The target was the preprotein translocase subunit SecB: MDDVKIMGRFTDHTVRRVECKRTVDEISDFRLSYNFNITKKEIENKVFNIEYTFTIEYKEDVGLVVVEGALSYKDTPKALKDLSKNWDENTVFQQRLFNLIFRNAVTMVMDLSRHLDLPAPIFFPEIRPDQLK

The starting antibody Fv, numbered sequentially along each chain, was: VH: EVQLVESGGGLVQPGGSLRLSCAASGFSLENMRLSWVRQAPGKGLEWVATISGDGDKTYYLDSVKGRFTISRDSSKNTLYLQMNSLRAEDTAVYYCAPQLFFLILYWGQGTLVTVSS VL: DIQMTQSPSSLSASVGDRVTITCKASQNIYEALAWYQQKPGKAPKTLIYLASDSHTGVPSRFSGSGSGTDFTLTISSLQPEDFATYFCLQFKGKSSTFGQGTKVEIK

The predicted pose of the binder on its target:
Amino acid sequence: MDDVKIMGRFTDHTVRRVECKRTVDEISDFRLSYNFNITKKEIENKVFNIEYTFTIEYKEDVGLVVVEGALSYKDTPKALKDLSKNWDENTVFQQRLFNLIFRNAVTMVMDLSRHLDLPAPIFFPEIRPDQLK
Amino acid sequence: EVQLVESGGGLVQPGGSLRLSCAASGFSLENMRLSWVRQAPGKGLEWVATISGDGDKTYYLDSVKGRFTISRDSSKNTLYLQMNSLRAEDTAVYYCAPQLFFLILYWGQGTLVTVSS
Amino acid sequence: DIQMTQSPSSLSASVGDRVTITCKASQNIYEALAWYQQKPGKAPKTLIYLASDSHTGVPSRFSGSGSGTDFTLTISSLQPEDFATYFCLQFKGKSSTFGQGTKVEIK
């Protein structure tokens, strides 16, 4: 098989814009809505450049947290051409990308929401000491 | 308040059918990857079915493919599992598992399905 | 499908012991692995996501490590509340798969 191994590395991750807002004085009812988008992917100077937006809405019109970022991926020219040409087929690369962005996005949205006294936008069940016995 | 409530389980004979529901409140299931996970009594966890966040693509455990159908109703914020031609090995607690990206974000309390003559 | 092989299937340990549980993936899953704790009659709870990131509120004695195909959950000093079954989950593929589970019992 002529498939190219994708074994490079991500570099230069930068959060370029954050937006957070709270539009109500008191929060009573809300519904969280999550959205993650890759907003740019292109090869430039033998580097695969990627931009993304991670959005959490507190509906309806309660609040918003947005993180926009950019990063680069470096690999051989052959690997980069394969990624560009066969994006949908490169599920392993997409998974690595999503895991990296998710790790950064979770940290950012938790911090931003806390600064506005918005409810935590991502909640994982806790293991508490009172679970003894 | 985030809540997931599974329902629709019960006792059914082999070859029977059940429809499981999972109603979410406090967050929207829209555009989320959603899964059903089951656990037979005294056994480990087993992934059963997934519906993707975009395009509603569906994926199934081989042993349930053709018998089970996962679907969602965004207007009711509800995930469904239609289970047909049930077999004894389908006996399990069924959990609703909404995912953020690829990680199970929340677990429901589960609903018991018992397939027995 | 990506197979997850979890070991050991069970272990006995005393309070204060260091416990190590492993999962091996049948192919590269990068960091797309989570660890869950489950007590009898309860839904699983998240301990570790993305191979090594602790969920909020998880005691510091729980740590995850690894990438690629080999992953480890470590409990540095076992406490009475830690006797439970532990599962790994891969979430790299189109469908997810669990390891078989490791039951941690009091010695």
């Amino acid at each position: 098989m002529d498939d190219v191994k994708i074994m490079g590395r991500f570099t230069d991750h930068t959060v370029r814009r954050v937006e957070c807002k709270r539009t109500v004085d008191e929060i009573s009812d809300f519904r969280l809505s999550y959205n993650f988008n890759i907003t740019k992917k292109e090869i430039e100077n033998k580097v695969f450049n990627i931009e993304y937006t991670f959005t959490i809405e507190y509906k309806e019109d309660v609040g918003l947290v947005v993180v926009e970022g950019a990063l680069s991926y470096k690999d051989t020219p052959k690997a980069l051409k394969d990624l560009s040409k066969n994006w949908d087929e490169n599920t392993v690369f997409q998974q690595r990308l999503f895991n990296l962005i998710f790790r950064n996005a979770v940290t950012m949205v938790m911090d931003l929401s806390r600064h506005l006294d918005l409810p935590a936008p991502i909640f994982f069940p806790e293991i508490r000491p009172d679970q003894l016995k | 308040e985030v809540q997931l409530v599974e329902s629709g389980g019960g006792l059914v004979q082999p070859g029977g059918s059940l429809r499981l529901s999972c109603a979410a409140s406090g967050f929207s299931l829209e555009n989320m990857r959603l899964s059903w996970v089951r656990q037979a009594p005294g056994k480990g966890l087993e992934w059963v079915a997934t519906i993707s966040g975009d395009g509603d693509k569906t994926y199934y455990l081989d042993s349930v493919k053709g018998r089970f159908t996962i679907s969602r109703d965004s207007s009711k914020n509800t995930l469904y599992l239609q289970m047909n031609s049930l077999r004894a090995e389908d006996t399990a607690v069924y959990y609703c598992a909404p995912q953020l990206f690829f990680l199970i974000l929340y677990w429901g309390q589960g609903t018991l399905v018992t397939v027995s003559s | 499908d990506i197979q997850m092989t979890q070991s050991p299937s069970s272990l006995s340990a005393s309070v204060g012991d260091r416990v190590t549980i492993t999962c091996k993936a049948s192919q590269n899953i990068y960091e797309a692995l989570a660890w869950y704790q489950q007590k009898p009659g309860k839904a699983p709870k998240t301990l570790i996501y993305l191979a090594s990131d602790s969920h909020t509120g998880v005691p510091s004695r729980f740590s995850g490590s690894g990438s690629g195909t080999d992953f480890t959950l470590t409990i540095s000093s076992l406490q009475p509340e830690d006797f439970a079954t532990y599962f790994c989950l891969q979430f790299k593929g189109k469908s997810s798969t669990f390891g078989q589970g490791t039951k941690v019992e009091i010695k």

Nothing was tested in the laboratory: all structures and effects on binding were a model's predictions.

The first variant carried VH L105K in CDR-H3, where the leucine had rested against the target's Phe124. The model judged it less likely to bind than the starting design, which remained the template. No reliable pose emerged, but a charged lysine was probably a poor replacement for a nonpolar side chain beside an aromatic ring.

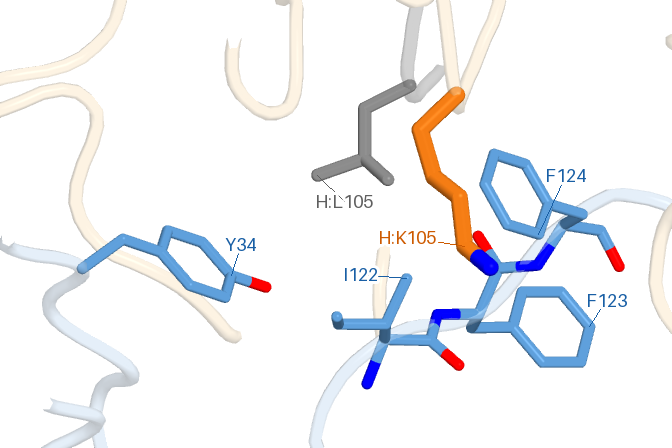
VH L105K overlaid on the template's pose, with the old side chain gray, the new one orange, and target Tyr34, Ile122, Phe123 and Phe124 blue. These views use one predicted model apiece and draw its polar contacts as dashes; the text goes by what most predictions agree on, which may be fewer bonds.

VL E31S replaced a CDR-L1 glutamate that had no consistent contact with the target. Predicted binding became less likely, and the glutamate stayed. The variant could not be placed with confidence, and the contacts offered no explanation.

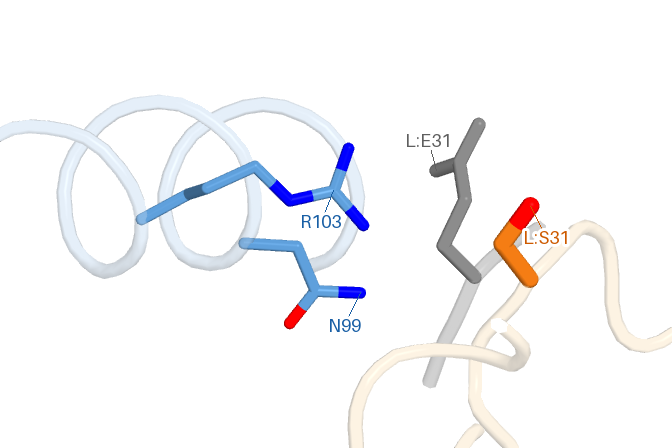
VL E31S on the template's pose, near target Asn99 and Arg103.

VL E31Y/L50W/H55V changed the same glutamate along with two CDR-L2 residues: Leu50, which grazed target Asn99, and His55, which lay against target Glu126. This variant was much less likely to bind, by the model, and was dropped. Its pose was uncertain. The larger rings may have crowded the interface, though no single substitution could be blamed.

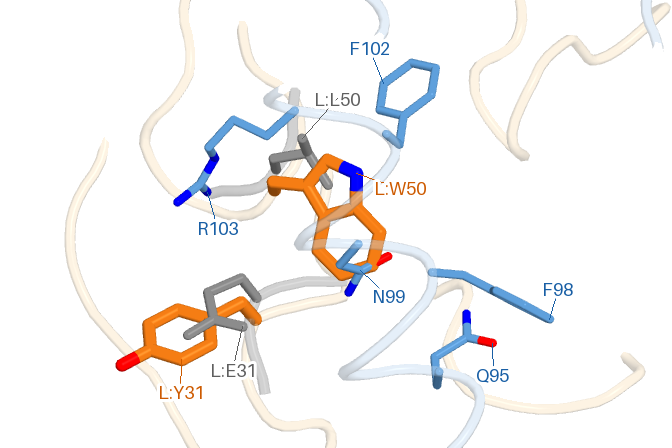
VL L50W and E31Y on the template's pose, with target Gln95, Phe98, Asn99, Phe102 and Arg103.

VL K94H altered a CDR-L3 lysine with no stable partner on the target. The model rated binding far more likely, and the variant became the template. The histidine sat against target Thr91. Elsewhere, VH Phe27 met target Leu32 and VL Asp53 hydrogen-bonded to target Asn99, while VH Leu105 left target Phe124. A compact ring plausibly fitted this helical surface better than a long, flexible lysine.

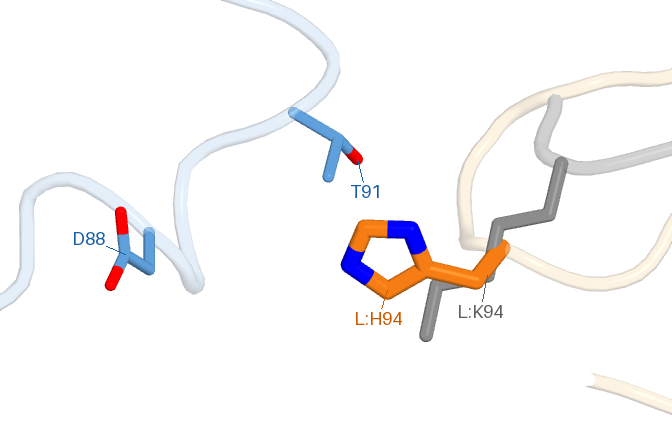
VL K94H beside target Asp88 and Thr91.

VL D53Q replaced a CDR-L2 aspartate that hydrogen-bonded to target Asn99 and lay against target Arg103 in a salt bridge. The variant was predicted to be more likely to bind, so the substitution joined VL K94H in the template. The glutamine touched both target residues and hydrogen-bonded to Arg103, while VL Tyr49 gained a hydrogen bond to Asn99. Packing was lost between VH Leu100, VL Phe91 and VL Lys92 and target Phe102, Gln95 and Val92, respectively. A neutral amide apparently suited this site well enough to outweigh those losses.

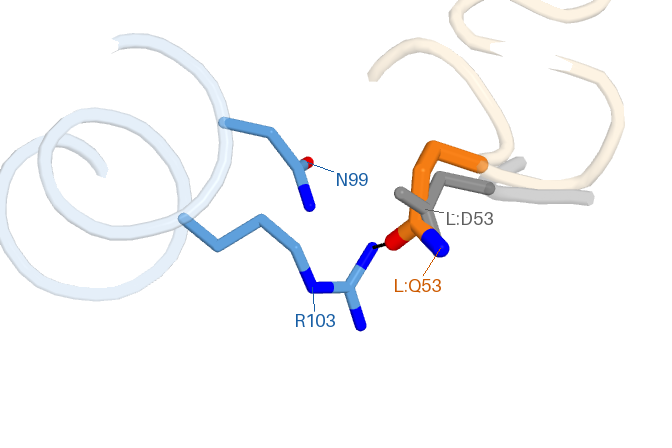
VL D53Q with target Asn99 and Arg103.

In VL Y30I, isoleucine replaced a CDR-L1 tyrosine that leaned on target Val92. The modelled chance of binding fell sharply, and the tyrosine was kept. Isoleucine still reached Val92, but the binder shifted. VH Leu100, VH Phe101 and VL Phe91 gained packing, whereas VH Leu103 lost target Phe98, VL Gln53 lost target Asn99, and the VL Phe91 backbone lost its hydrogen bond to target Gln95. The tyrosine may have helped set the binder's orientation.

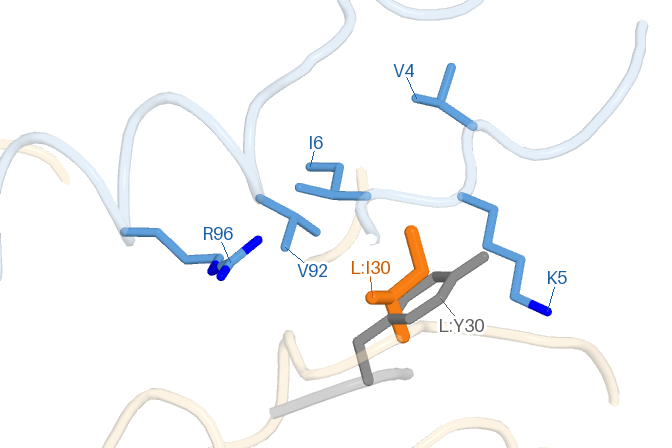
VL Y30I among target Val4, Lys5, Ile6, Val92 and Arg96.

VH L103P changed a CDR-H3 leucine nestled against target Phe98 and Phe102. By the model, it was far less likely to bind, and the template stood. The proline made no lasting contact and the pose moved. VL Tyr49 and Gln53 lost their packing against target Asn99, and Gln53 its hydrogen bond to target Arg103, despite new contacts elsewhere from VH Asn31 and VL Phe91. Proline probably both uncovered the aromatic patch and constrained the loop.

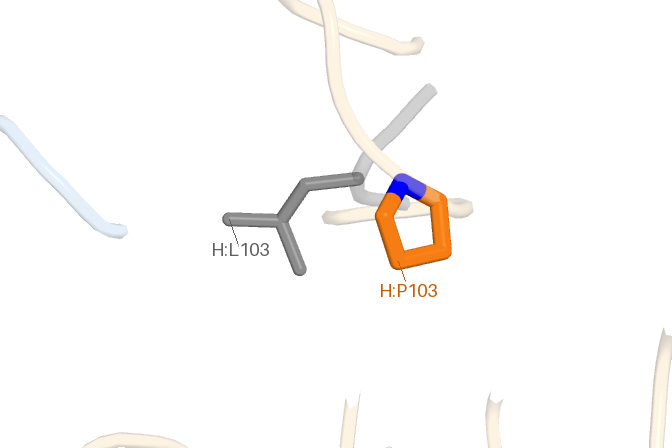
VH L103P with the old binder overlaid on the new pose and no target residue near enough to draw.

The next variant combined VH E30D/F102P with VL E31T. In the template, VH Glu30 brushed target Tyr34 and Lys59, VH Phe102 lay across target Thr91 and Gln95, and VL Glu31 now formed a salt bridge with target Arg96. Binding was computed to be much less likely, and none of the three was kept. The model found no dependable pose. Losing either the ring or the salt bridge could have contributed.

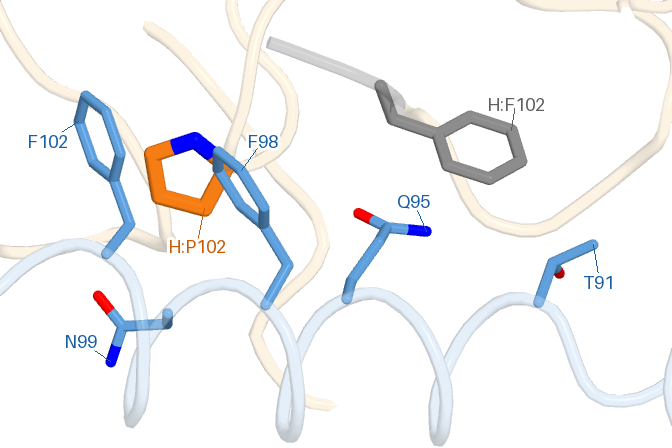
VH F102P from the combined variant on the template's pose, with target Thr91, Gln95 and Phe98.

VH F102P alone removed the same ring from target Thr91 and Gln95. It too was far less likely to bind in the prediction, leaving the template unchanged. The pose was again unresolved. This substitution was thus enough for a large loss, whether through missing packing or a distorted CDR-H3 backbone.

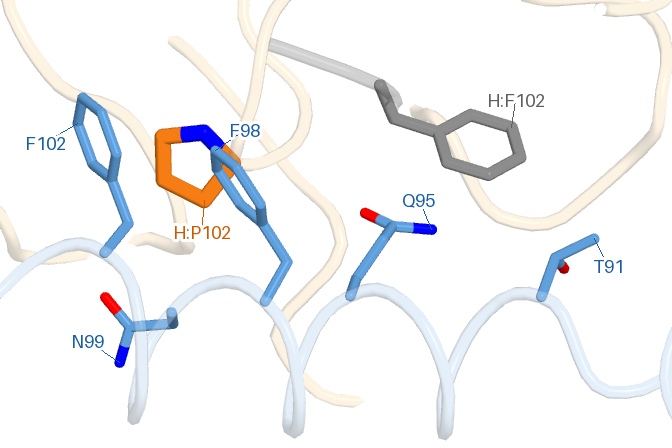
VH F102P on the template's pose, with target Thr91, Gln95 and Phe98.

VH E30D was then paired with VL E31T/Q53E. VH Glu30 had skimmed target Tyr34 and Lys59, VL Glu31 had paired with target Arg96, and VL Gln53 had engaged target Asn99 and Arg103. The model found this combination much less likely to bind, and it was set aside. VH Asp30 and VL Glu53 formed salt bridges with target Lys59 and Arg103, respectively, but VL Thr31 only grazed target Val92, and VH Leu103 lost target Phe98. The new charge pairs seemingly did not compensate for what was lost.

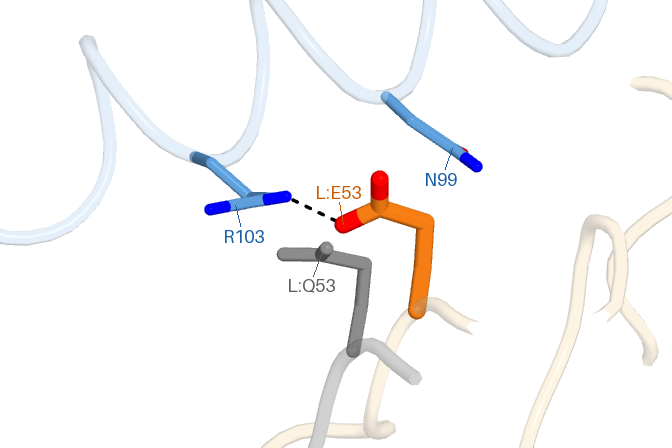
VL Q53E from the combined variant, with target Asn99 and Arg103.

VL Q53E by itself put a charge on the side chain that touched target Asn99 and hydrogen-bonded to target Arg103. Binding became less likely, by the model, so glutamine remained. Glutamate kept the packing and formed a salt bridge with Arg103, and VL Lys92 gained another with target Asp3. Both acids had now trailed glutamine here, perhaps because the charge pair did not repay the cost of stripping water from a carboxylate.

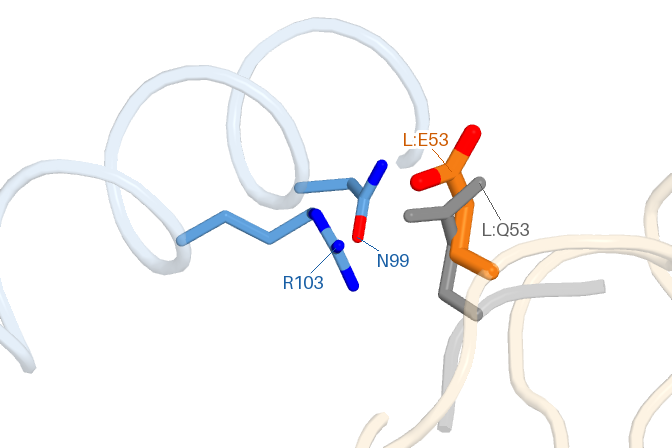
VL Q53E beside target Asn99 and Arg103.

VH L100I/F101L/F102G rewrote consecutive CDR-H3 residues. Leu100 had contacted target Tyr34 and Phe98, Phe101 target Phe36 and Phe98, and Phe102 target Thr91 and Gln95. The predicted likelihood of binding dropped steeply, and the template was retained. No convincing pose was found. Removing two rings probably depleted the hydrophobic core, though the individual effects were not separated.

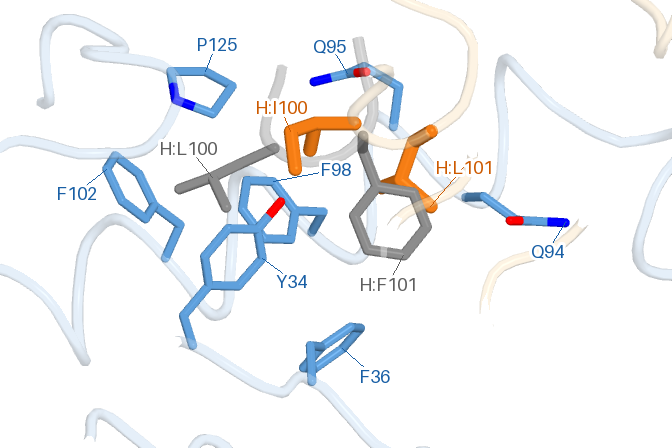
VH F101L and L100I on the template's pose, with target Tyr34, Phe36, Phe98 and Phe102.

VH G26D/F102D/L105I changed Gly26, whose backbone hydrogen-bonded to that of target Leu32, Phe102 over target Thr91 and Gln95, and Leu105, now against target Tyr34. The variant came out far less likely to bind in the model and was discarded. Its placement was unclear. A small acid replacing the ring was a plausible cause, but the other substitutions may have mattered too.

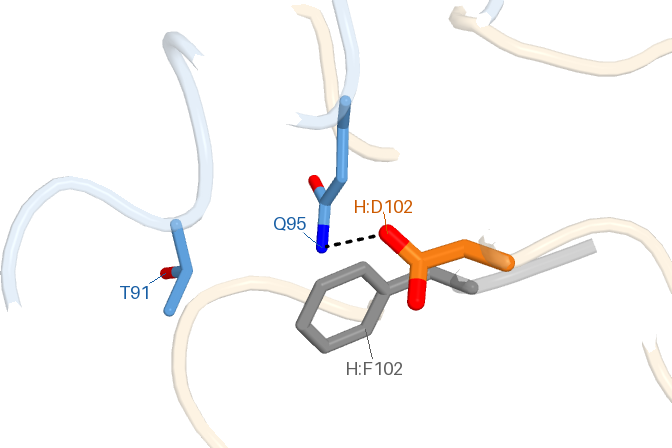
VH F102D on the template's pose, with target Thr91 and Gln95.

VH G26L/E30D/G53P changed the glycine bonded to target Leu32, the glutamate lightly touching target Tyr34 and Lys59, and a CDR-H2 glycine without a regular target contact. The model rated it more likely to bind, and it became the template. VH Leu26 kept the backbone hydrogen bond, VH Asp30 brushed target Tyr34, and VH Pro53 made no persistent contact. These contacts did not explain the gain. Replacing glycines might have stiffened the loops, but no substitution could be credited alone.

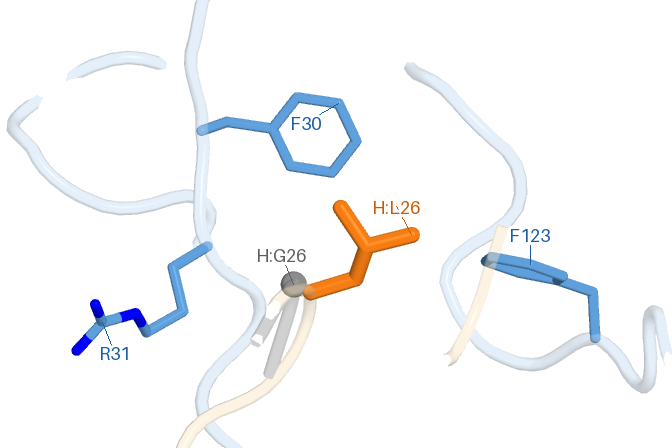
VH G26L near target Phe30, Arg31 and Phe123.

The best design carried VH G26L/E30D/G53P and VL D53Q/K94H. It had a confidently modelled interface and was predicted to be far more likely to bind than the starting design.

Its sequence was: VH: EVQLVESGGGLVQPGGSLRLSCAASLFSLDNMRLSWVRQAPGKGLEWVATISPDGDKTYYLDSVKGRFTISRDSSKNTLYLQMNSLRAEDTAVYYCAPQLFFLILYWGQGTLVTVSS VL: DIQMTQSPSSLSASVGDRVTITCKASQNIYEALAWYQQKPGKAPKTLIYLASQSHTGVPSRFSGSGSGTDFTLTISSLQPEDFATYFCLQFKGHSSTFGQGTKVEIK

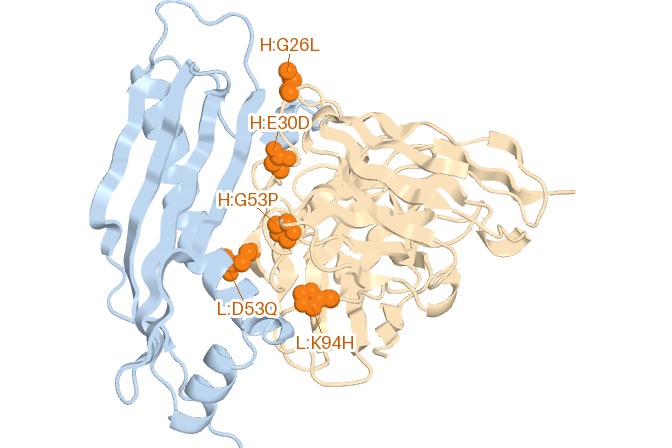
The final complex, with the target pale blue, the binder pale orange and side chains that differ from the start shown as orange spheres.

The predictions favored a hydrophobic CDR-H3. VH Leu100, Phe101, Leu103 and Leu105 covered the target's aromatic patch of Tyr34, Phe36, Phe98 and Phe102, while VH Phe102 lay over target Thr91 and Gln95. Alongside, VH residues 26 and 28 bonded backbone to backbone with target Leu32, an arrangement that accommodated leucine at 26.

Along the target's helix, the model preferred histidine to lysine at VL 94 against Thr91, tyrosine to isoleucine at VL 30 against Val92, and neutral glutamine at VL 53 beside Asn99 and Arg103. VL Glu31, paired with target Arg96, also seemed worth keeping, since every variant that replaced it fared worse. The predictions argued against proline at VH 102 or 103, lysine at VH 105, stripping CDR-H3 of its rings, and an acid at VL 53, even one that formed a salt bridge.